# Designing a minibinder for FliE, swap by swap

The target was the flagellar hook-basal body complex protein FliE from Burkholderia lata.

Target sequence: MTANVSGIGSVLQQMQSMAAQASGGVASPTAALAGSGAATASTFASAMKASLDKISGDQQHALGEAQAFEVGAPNVSLNDVMVDMQKANIGFQFGLQVRNKLVSAYNDIMQMSV

Starting minibinder: MSRSELFKKMVKLIEKQYKNLQKFKNAIAEAEAKGLSLIEIIAATIDLLEEMEEENEELEAEL

Every structure and binding outcome here was predicted by computation rather than measured.

## Step 1

We began with Arg3→Pro/Ser4→Met/Met10→Glu/Glu53→Gly in the binder, and predicted binding was slightly improved. Met4 found the target's Phe69, while Glu10 stayed against its Met85 and traded Gln86 for Met82. Pro3 only grazed the target's Leu78, and Gly53 gave up a salt bridge to its Arg99. The added hydrophobic contact may have outweighed those losses, though no single swap could take the credit. All four were carried forward.

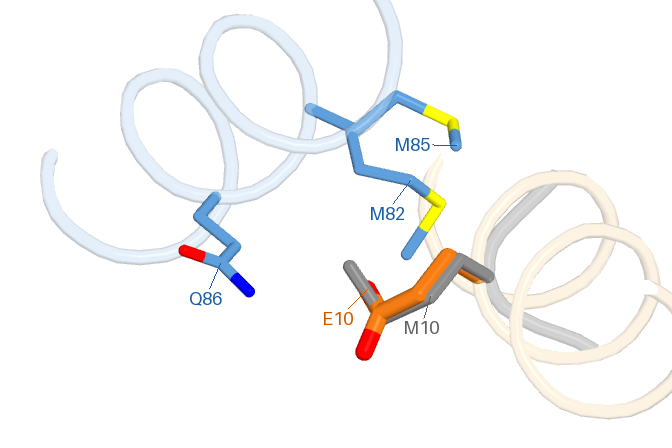
Met10→Glu is shown with the old side chain in gray, the new one in orange, and target Met82, Met85 and Gln86 in blue. Each close-up shows one of several predicted models, with close polar atoms joined by dashes; the discussion ignores those that don't recur across predictions.

## Step 2

Leu21→Ile/Ile39→Ala/Glu57→Ala was expected to help slightly, and this became the best design so far. Leu21 had rested on the target's Ile55 and Phe92. Isoleucine, which branches closer to the backbone, kept both and added Leu52 and Ser56. That broader fit perhaps made up for Ala39 letting go of the target's Tyr106 and Ile109. Position 57 made no lasting contact either way.

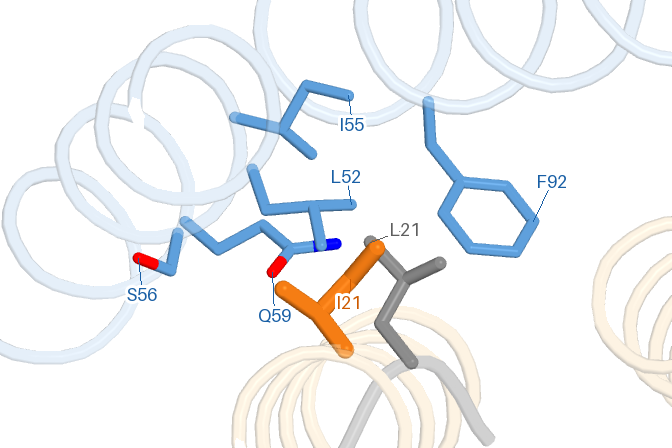
Leu21→Ile is shown with target Leu52, Ile55, Ser56 and Phe92.

## Step 3

A single swap, Leu6→Val, was predicted to be slightly deleterious. Leucine had lain against the target's Met82, whereas valine hardly reached it. Both are hydrophobic, so the likely issue was length, and we kept Leu6.

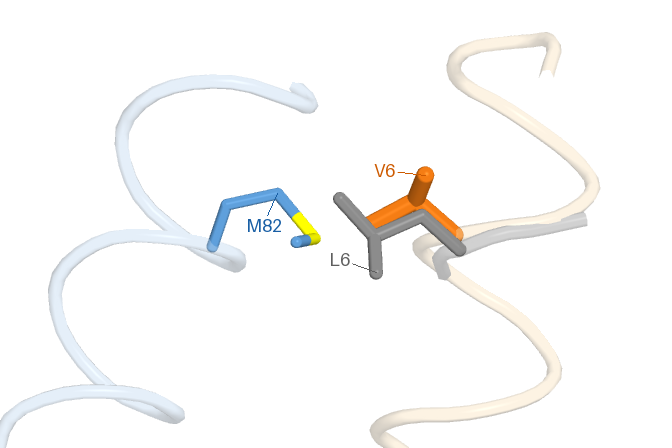
Leu6→Val appears beside target Met82.

## Step 4

With Glu10→Met/Ile21→Leu/Ile42→Met/Thr45→Val, predicted binding was slightly reduced. Leu21 lost the target's Leu52 and Ser56, and Met10 exchanged its Met82 for Gln86. Met42 left the target's Leu102 for Ala105, Tyr106 and Ile109, while Val45 kept the partners threonine had. The small cost could not be assigned to any one swap, and the set was dropped.

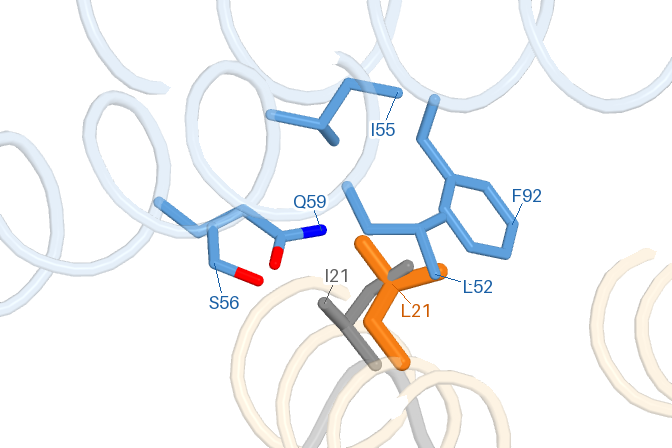
Ile21→Leu is drawn with target Leu52, Ile55, Ser56 and Phe92.

## Step 5

Next came Glu10→Trp/Ile21→Phe/Lys25→His/Ser37→Asn, which was expected to hurt and was not kept. Trp10 spread across more of the target, Phe21 retained isoleucine's hydrophobic partners, and Asn37 stayed at the fringe, in the binder's loop. His25, however, gave up lysine's salt bridge to the target's Asp53 and its contact with Leu52, settling against Lys49. Histidine is mostly uncharged, so the missing charge pair was one plausible cause.

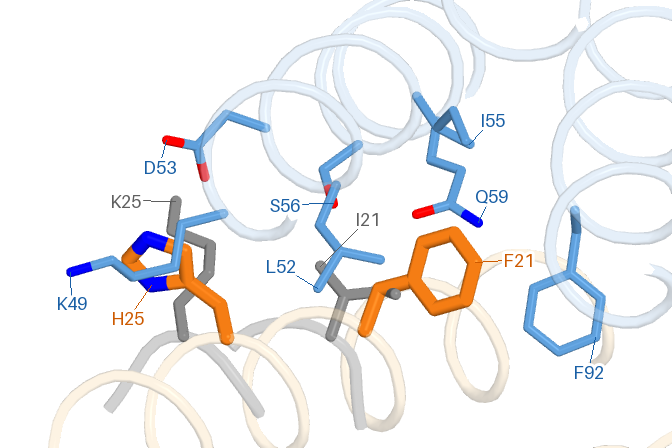
Ile21→Phe/Lys25→His is shown with target Lys49, Leu52, Asp53, Ile55 and Phe92.

## Step 6

Glu15→Lys/Tyr18→Asn/Glu60→Met left predicted binding essentially unchanged. Lys15 leaned on the target's Leu63 as glutamate had, and Met60 had no stable partner. Asn18 made hydrogen bonds to the target's Ser56, Gln59 and Gln60, yet the set brought no net gain, possibly because such bonds largely replace those made with water. The best design so far stood.

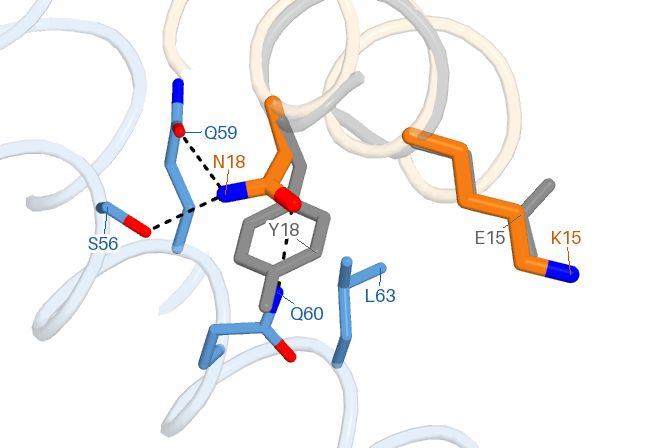
Glu15→Lys/Tyr18→Asn appears with target Ser56, Gln59, Gln60 and Leu63.

## Step 7

Gly53→Trp, on its own, was predicted to be strongly deleterious. Glycine had only brushed the target's Leu96, and tryptophan pressed on both Leu96 and Arg99. Elsewhere, though, the binder's Ile14, Ile21 and Thr45 lost contact with the target's Met85, Ser56 and Leu102, respectively. The bulky ring may have shifted how both binder helices sat, so that a local gain disturbed the wider fit. Gly53 stayed.

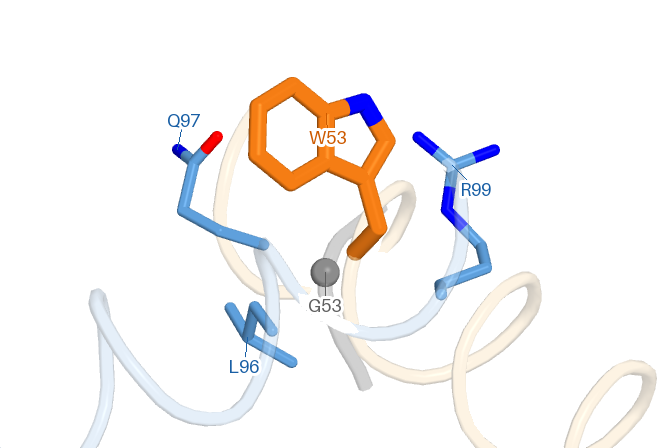
Gly53→Trp is drawn beside target Leu96, Gln97 and Arg99.

## Step 8

After Phe7→Arg/Ile21→Asn/Ile46→Glu/Leu49→Thr, predicted binding was greatly reduced, and the set was discarded. The binder could not be placed reliably, so we had only the old contacts to reason from. Phe7 had nestled among target residues including Phe69, Leu78, Met82 and Met85. Ile21 had touched the target's Ile55 and Phe92, Ile46 its Leu102 and Val103, and Leu49 its Leu96. Putting polar or charged groups against all these greasy patches probably removed much of what held the complex together.

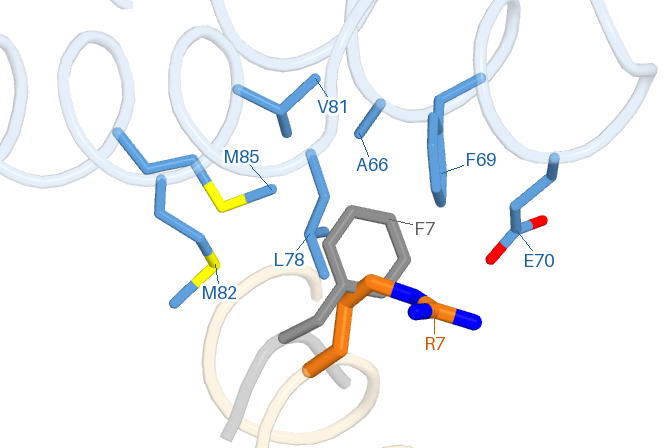
Phe7→Arg is shown with target Phe69, Leu78, Val81, Met82 and Met85.

## Step 9

Glu10→Trp/Gln17→Trp/Gln22→Asn/Ser37→Lys was expected to hurt severely and was set aside. Gln17 had formed a hydrogen bond with the target's Asn89. Trp17 lost it and lay across target residues including Ile55, Ala88 and Phe92, while the binder's Ile21 came away from Phe92. Trp10 also reached the target's Asn89, so crowding by two large rings seemed possible. Positions 22 and 37 remained marginal.

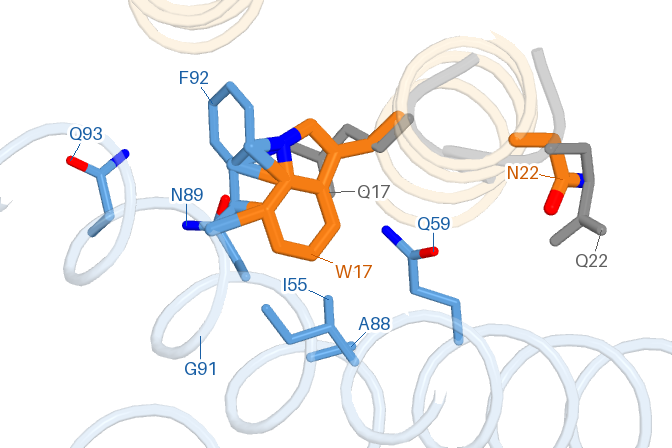
Gln17→Trp/Gln22→Asn appears with target Ile55, Gln59, Ala88, Asn89 and Phe92.

## Step 10

The combination Glu10→Gly/Ile14→Asp/Ile46→Phe sharply reduced predicted binding and went no further. No trustworthy arrangement of the complex emerged. Ile14 had sat among the target's Gln59, Leu63, Met85 and Asn89, where burying an aspartate would probably be costly. Glycine might also have loosened the binder's first helix, and Phe46 might have crowded the target's Leu102 and Val103. We could not separate these possibilities.

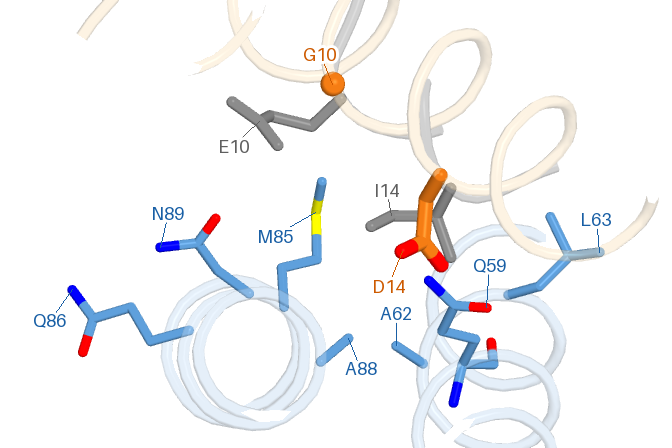
Glu10→Gly/Ile14→Asp is drawn with target Gln59, Leu63, Met85 and Asn89.

## Step 11

Tyr18→Pro/Phe24→Leu/Leu36→Lys/Glu60→Met was predicted to be highly deleterious, so the best design so far stayed in place. Pro18 moved off the target's Ser56 toward Gln60 and Leu63, and the neighboring binder Gln17 lost its hydrogen bond to target Asn89. Leu24 kept the target's Leu52 but not Met48, while Lys36 and Met60 made little or no contact. Proline was the natural suspect, since it cannot donate the backbone hydrogen bond that the middle of a helix needs.

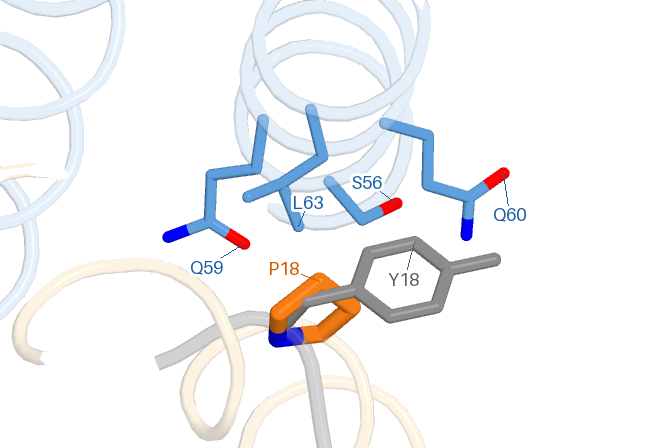
Tyr18→Pro is shown with target Ser56, Gln59, Gln60 and Leu63.

## Step 12

Phe24→Leu was then tried alone, and predicted binding was improved. Leucine again held the target's Leu52 and released Met48, which the binder's Ile28 picked up. The binder's Glu32 and Glu60 also gained hydrogen bonds to target Ser42 and Gln93. A smaller side chain may have let the helix settle more comfortably. Leu24 was carried forward, and its result suggested that the trouble in step 11 had come from its companions.

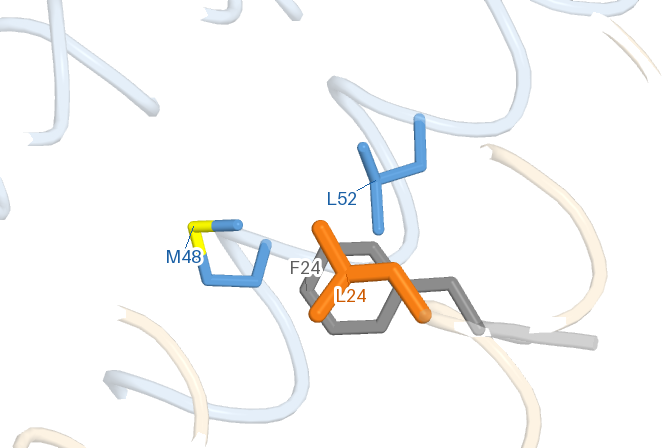
Phe24→Leu appears beside target Met48 and Leu52.

## Step 13

Ile42→Tyr was predicted to be neutral. Tyrosine retained the target's Phe44, Leu102 and Tyr106 and extended to Ala105 and Ile109, while the binder's Ala43 lost its touch on target Tyr106. The site apparently had room for a ring without rewarding it, and Ile42 remained.

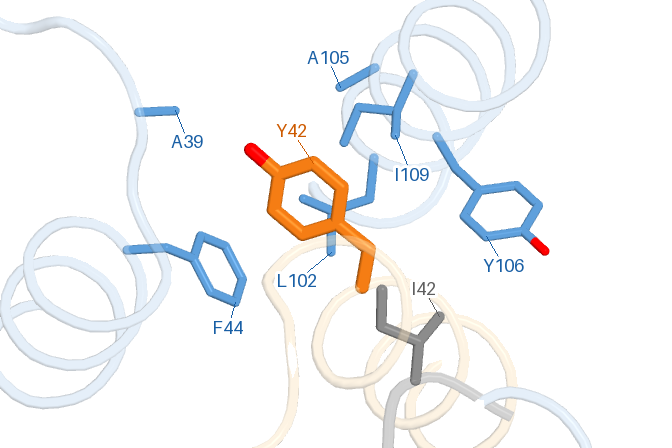
Ile42→Tyr is drawn with target Phe44, Leu102, Ala105, Tyr106 and Ile109.

## Step 14

Pro3→Arg/Gly53→Ser/Glu55→Thr was expected to hurt and was not adopted. Arg3 gained a hydrogen bond to the target's Asn79, Ser53 skimmed its Leu96 just as glycine had, and position 55 stayed out of the interface. The binder's Glu10 and Ile14 did lose target Met82 and Met85, but the contacts at the swapped positions did not explain the decline.

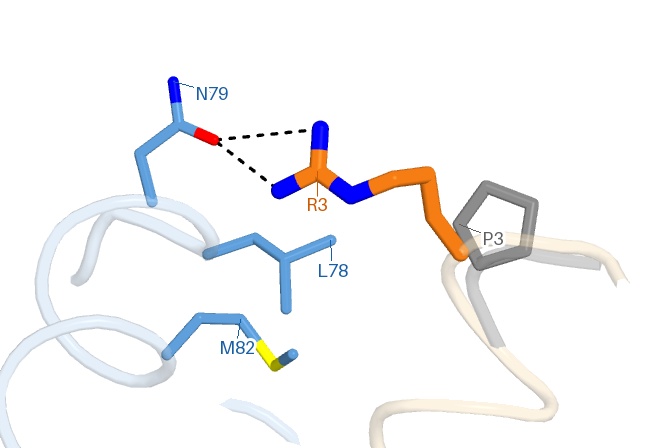
Pro3→Arg is shown with target Leu78, Asn79 and Met82.

## Step 15

With Glu10→Met/Tyr18→His/Ile21→Leu, predicted binding was about the same. Met10 added the target's Gln86, and Leu21 traded its Leu52 for Ser56. His18 replaced tyrosine's hydrogen bond to target Gln60 with bonds to Ser56 and Gln59. As in step 6, a set that rearranged the polar contacts here offered no advantage, and none of it was kept.

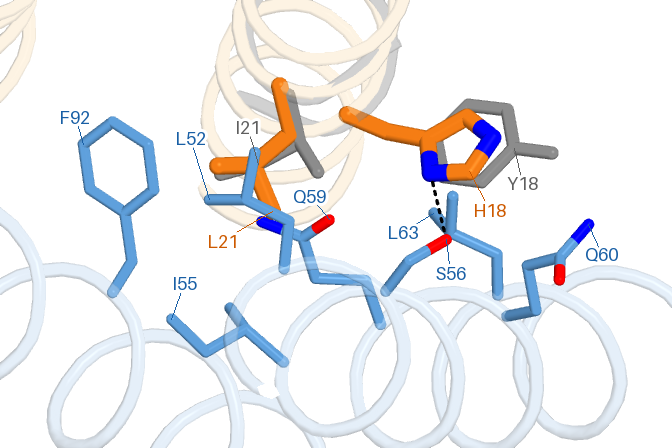
Tyr18→His/Ile21→Leu appears with target Leu52, Ser56, Gln59, Gln60 and Phe92.

## Step 16

Tyr18→Phe/Ala29→Ser/Thr45→Val was predicted to be slightly beneficial and became the best design so far. Phe18 still lay along the target's Ser56, Gln59 and Gln60, although the hydrogen bond to Gln60 was gone. Ser29 formed a hydrogen bond to the target's Lys49, where alanine had had no regular partner. Val45, like threonine, met the target's Leu102, but with a wholly nonpolar side chain. Either the new bond or the more hydrophobic surfaces could have been responsible.

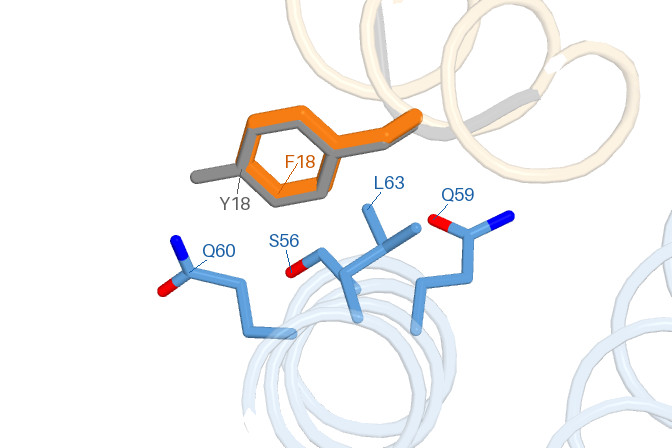
Tyr18→Phe is drawn with target Ser56, Gln59, Gln60 and Leu63.

## Step 17

Glu10→Met/Ile21→Leu/Ile42→Met made no appreciable difference to predicted binding. Met10 added the target's Gln86, and Met42 its Ala105 and Ile109, while Leu21 lost its Leu52. The gains and losses may have cancelled, or these positions may simply have tolerated such side chains. The swaps were left behind.

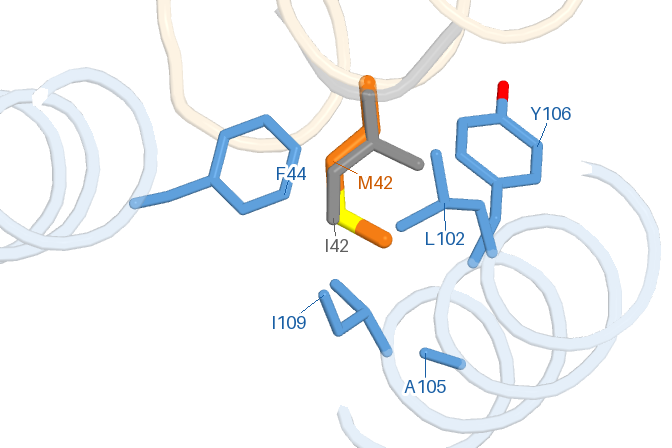
Ile42→Met is shown with target Phe44, Leu102, Ala105, Tyr106 and Ile109.

## The resulting design

The overall best was the design from step 16, which combined the swaps of steps 1, 2, 12 and 16. Together, these mostly small gains left predicted binding greatly improved over the start.

Final sequence: MSPMELFKKEVKLIEKQFKNIQKLKNAISEAEAKGLSLAEIIAAVIDLLEEMGEENAELEAEL

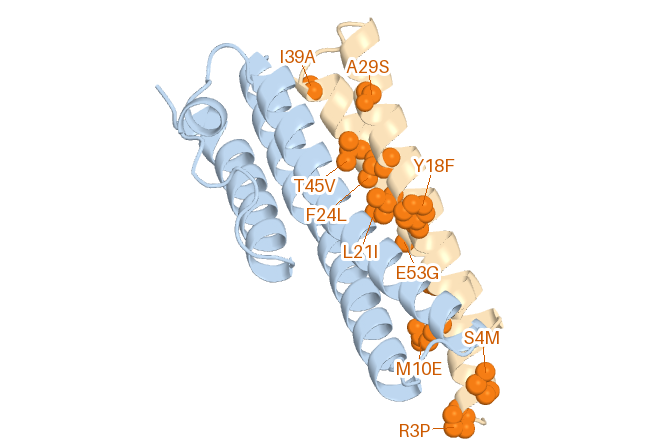
The whole final complex is shown with the target in pale blue, the binder in pale orange, and side chains that differ from the start as orange spheres.

## What FliE wants from a binder

The predictions favored two helices presenting a long hydrophobic face. On the first, the binder's Phe7 filled the patch around target Phe69, Met82 and Met85, supported by Met4 and by Leu6, which did slightly better than valine. Ile14 covered the target's Leu63 and Met85, and isoleucine or leucine at 21 met its Ile55 and Phe92. Leucine in place of phenylalanine at 24, against target Leu52, was the one gain traced to a single swap. On the second helix, Leu38, Ile42, Val45, Ile46 and Leu49 lined the target surface formed by Phe44, Leu96, Leu102 and Tyr106, with position 42 accepting larger side chains without benefit.

Around that face, the favored design paired binder Gln17 with target Asn89, Lys25 with target Asp53, Ser29 and Glu32 with target Lys49, and Glu50 with target Arg99, though none of these was tested alone. Binder position 18 seemed to accept aromatic or polar side chains, and position 10 either glutamate or methionine.

The predictions argued against tryptophan at binder position 53. Less directly, because those swaps came in groups, they also argued against polar or charged residues at 7, 14, 21, 46 and 49, tryptophan at 10 or 17, losing the charge at 25, and proline in the middle of a helix. Overall, they favored intact helices with hydrophobic side chains sized to fit, over side chains that merely touched more of FliE.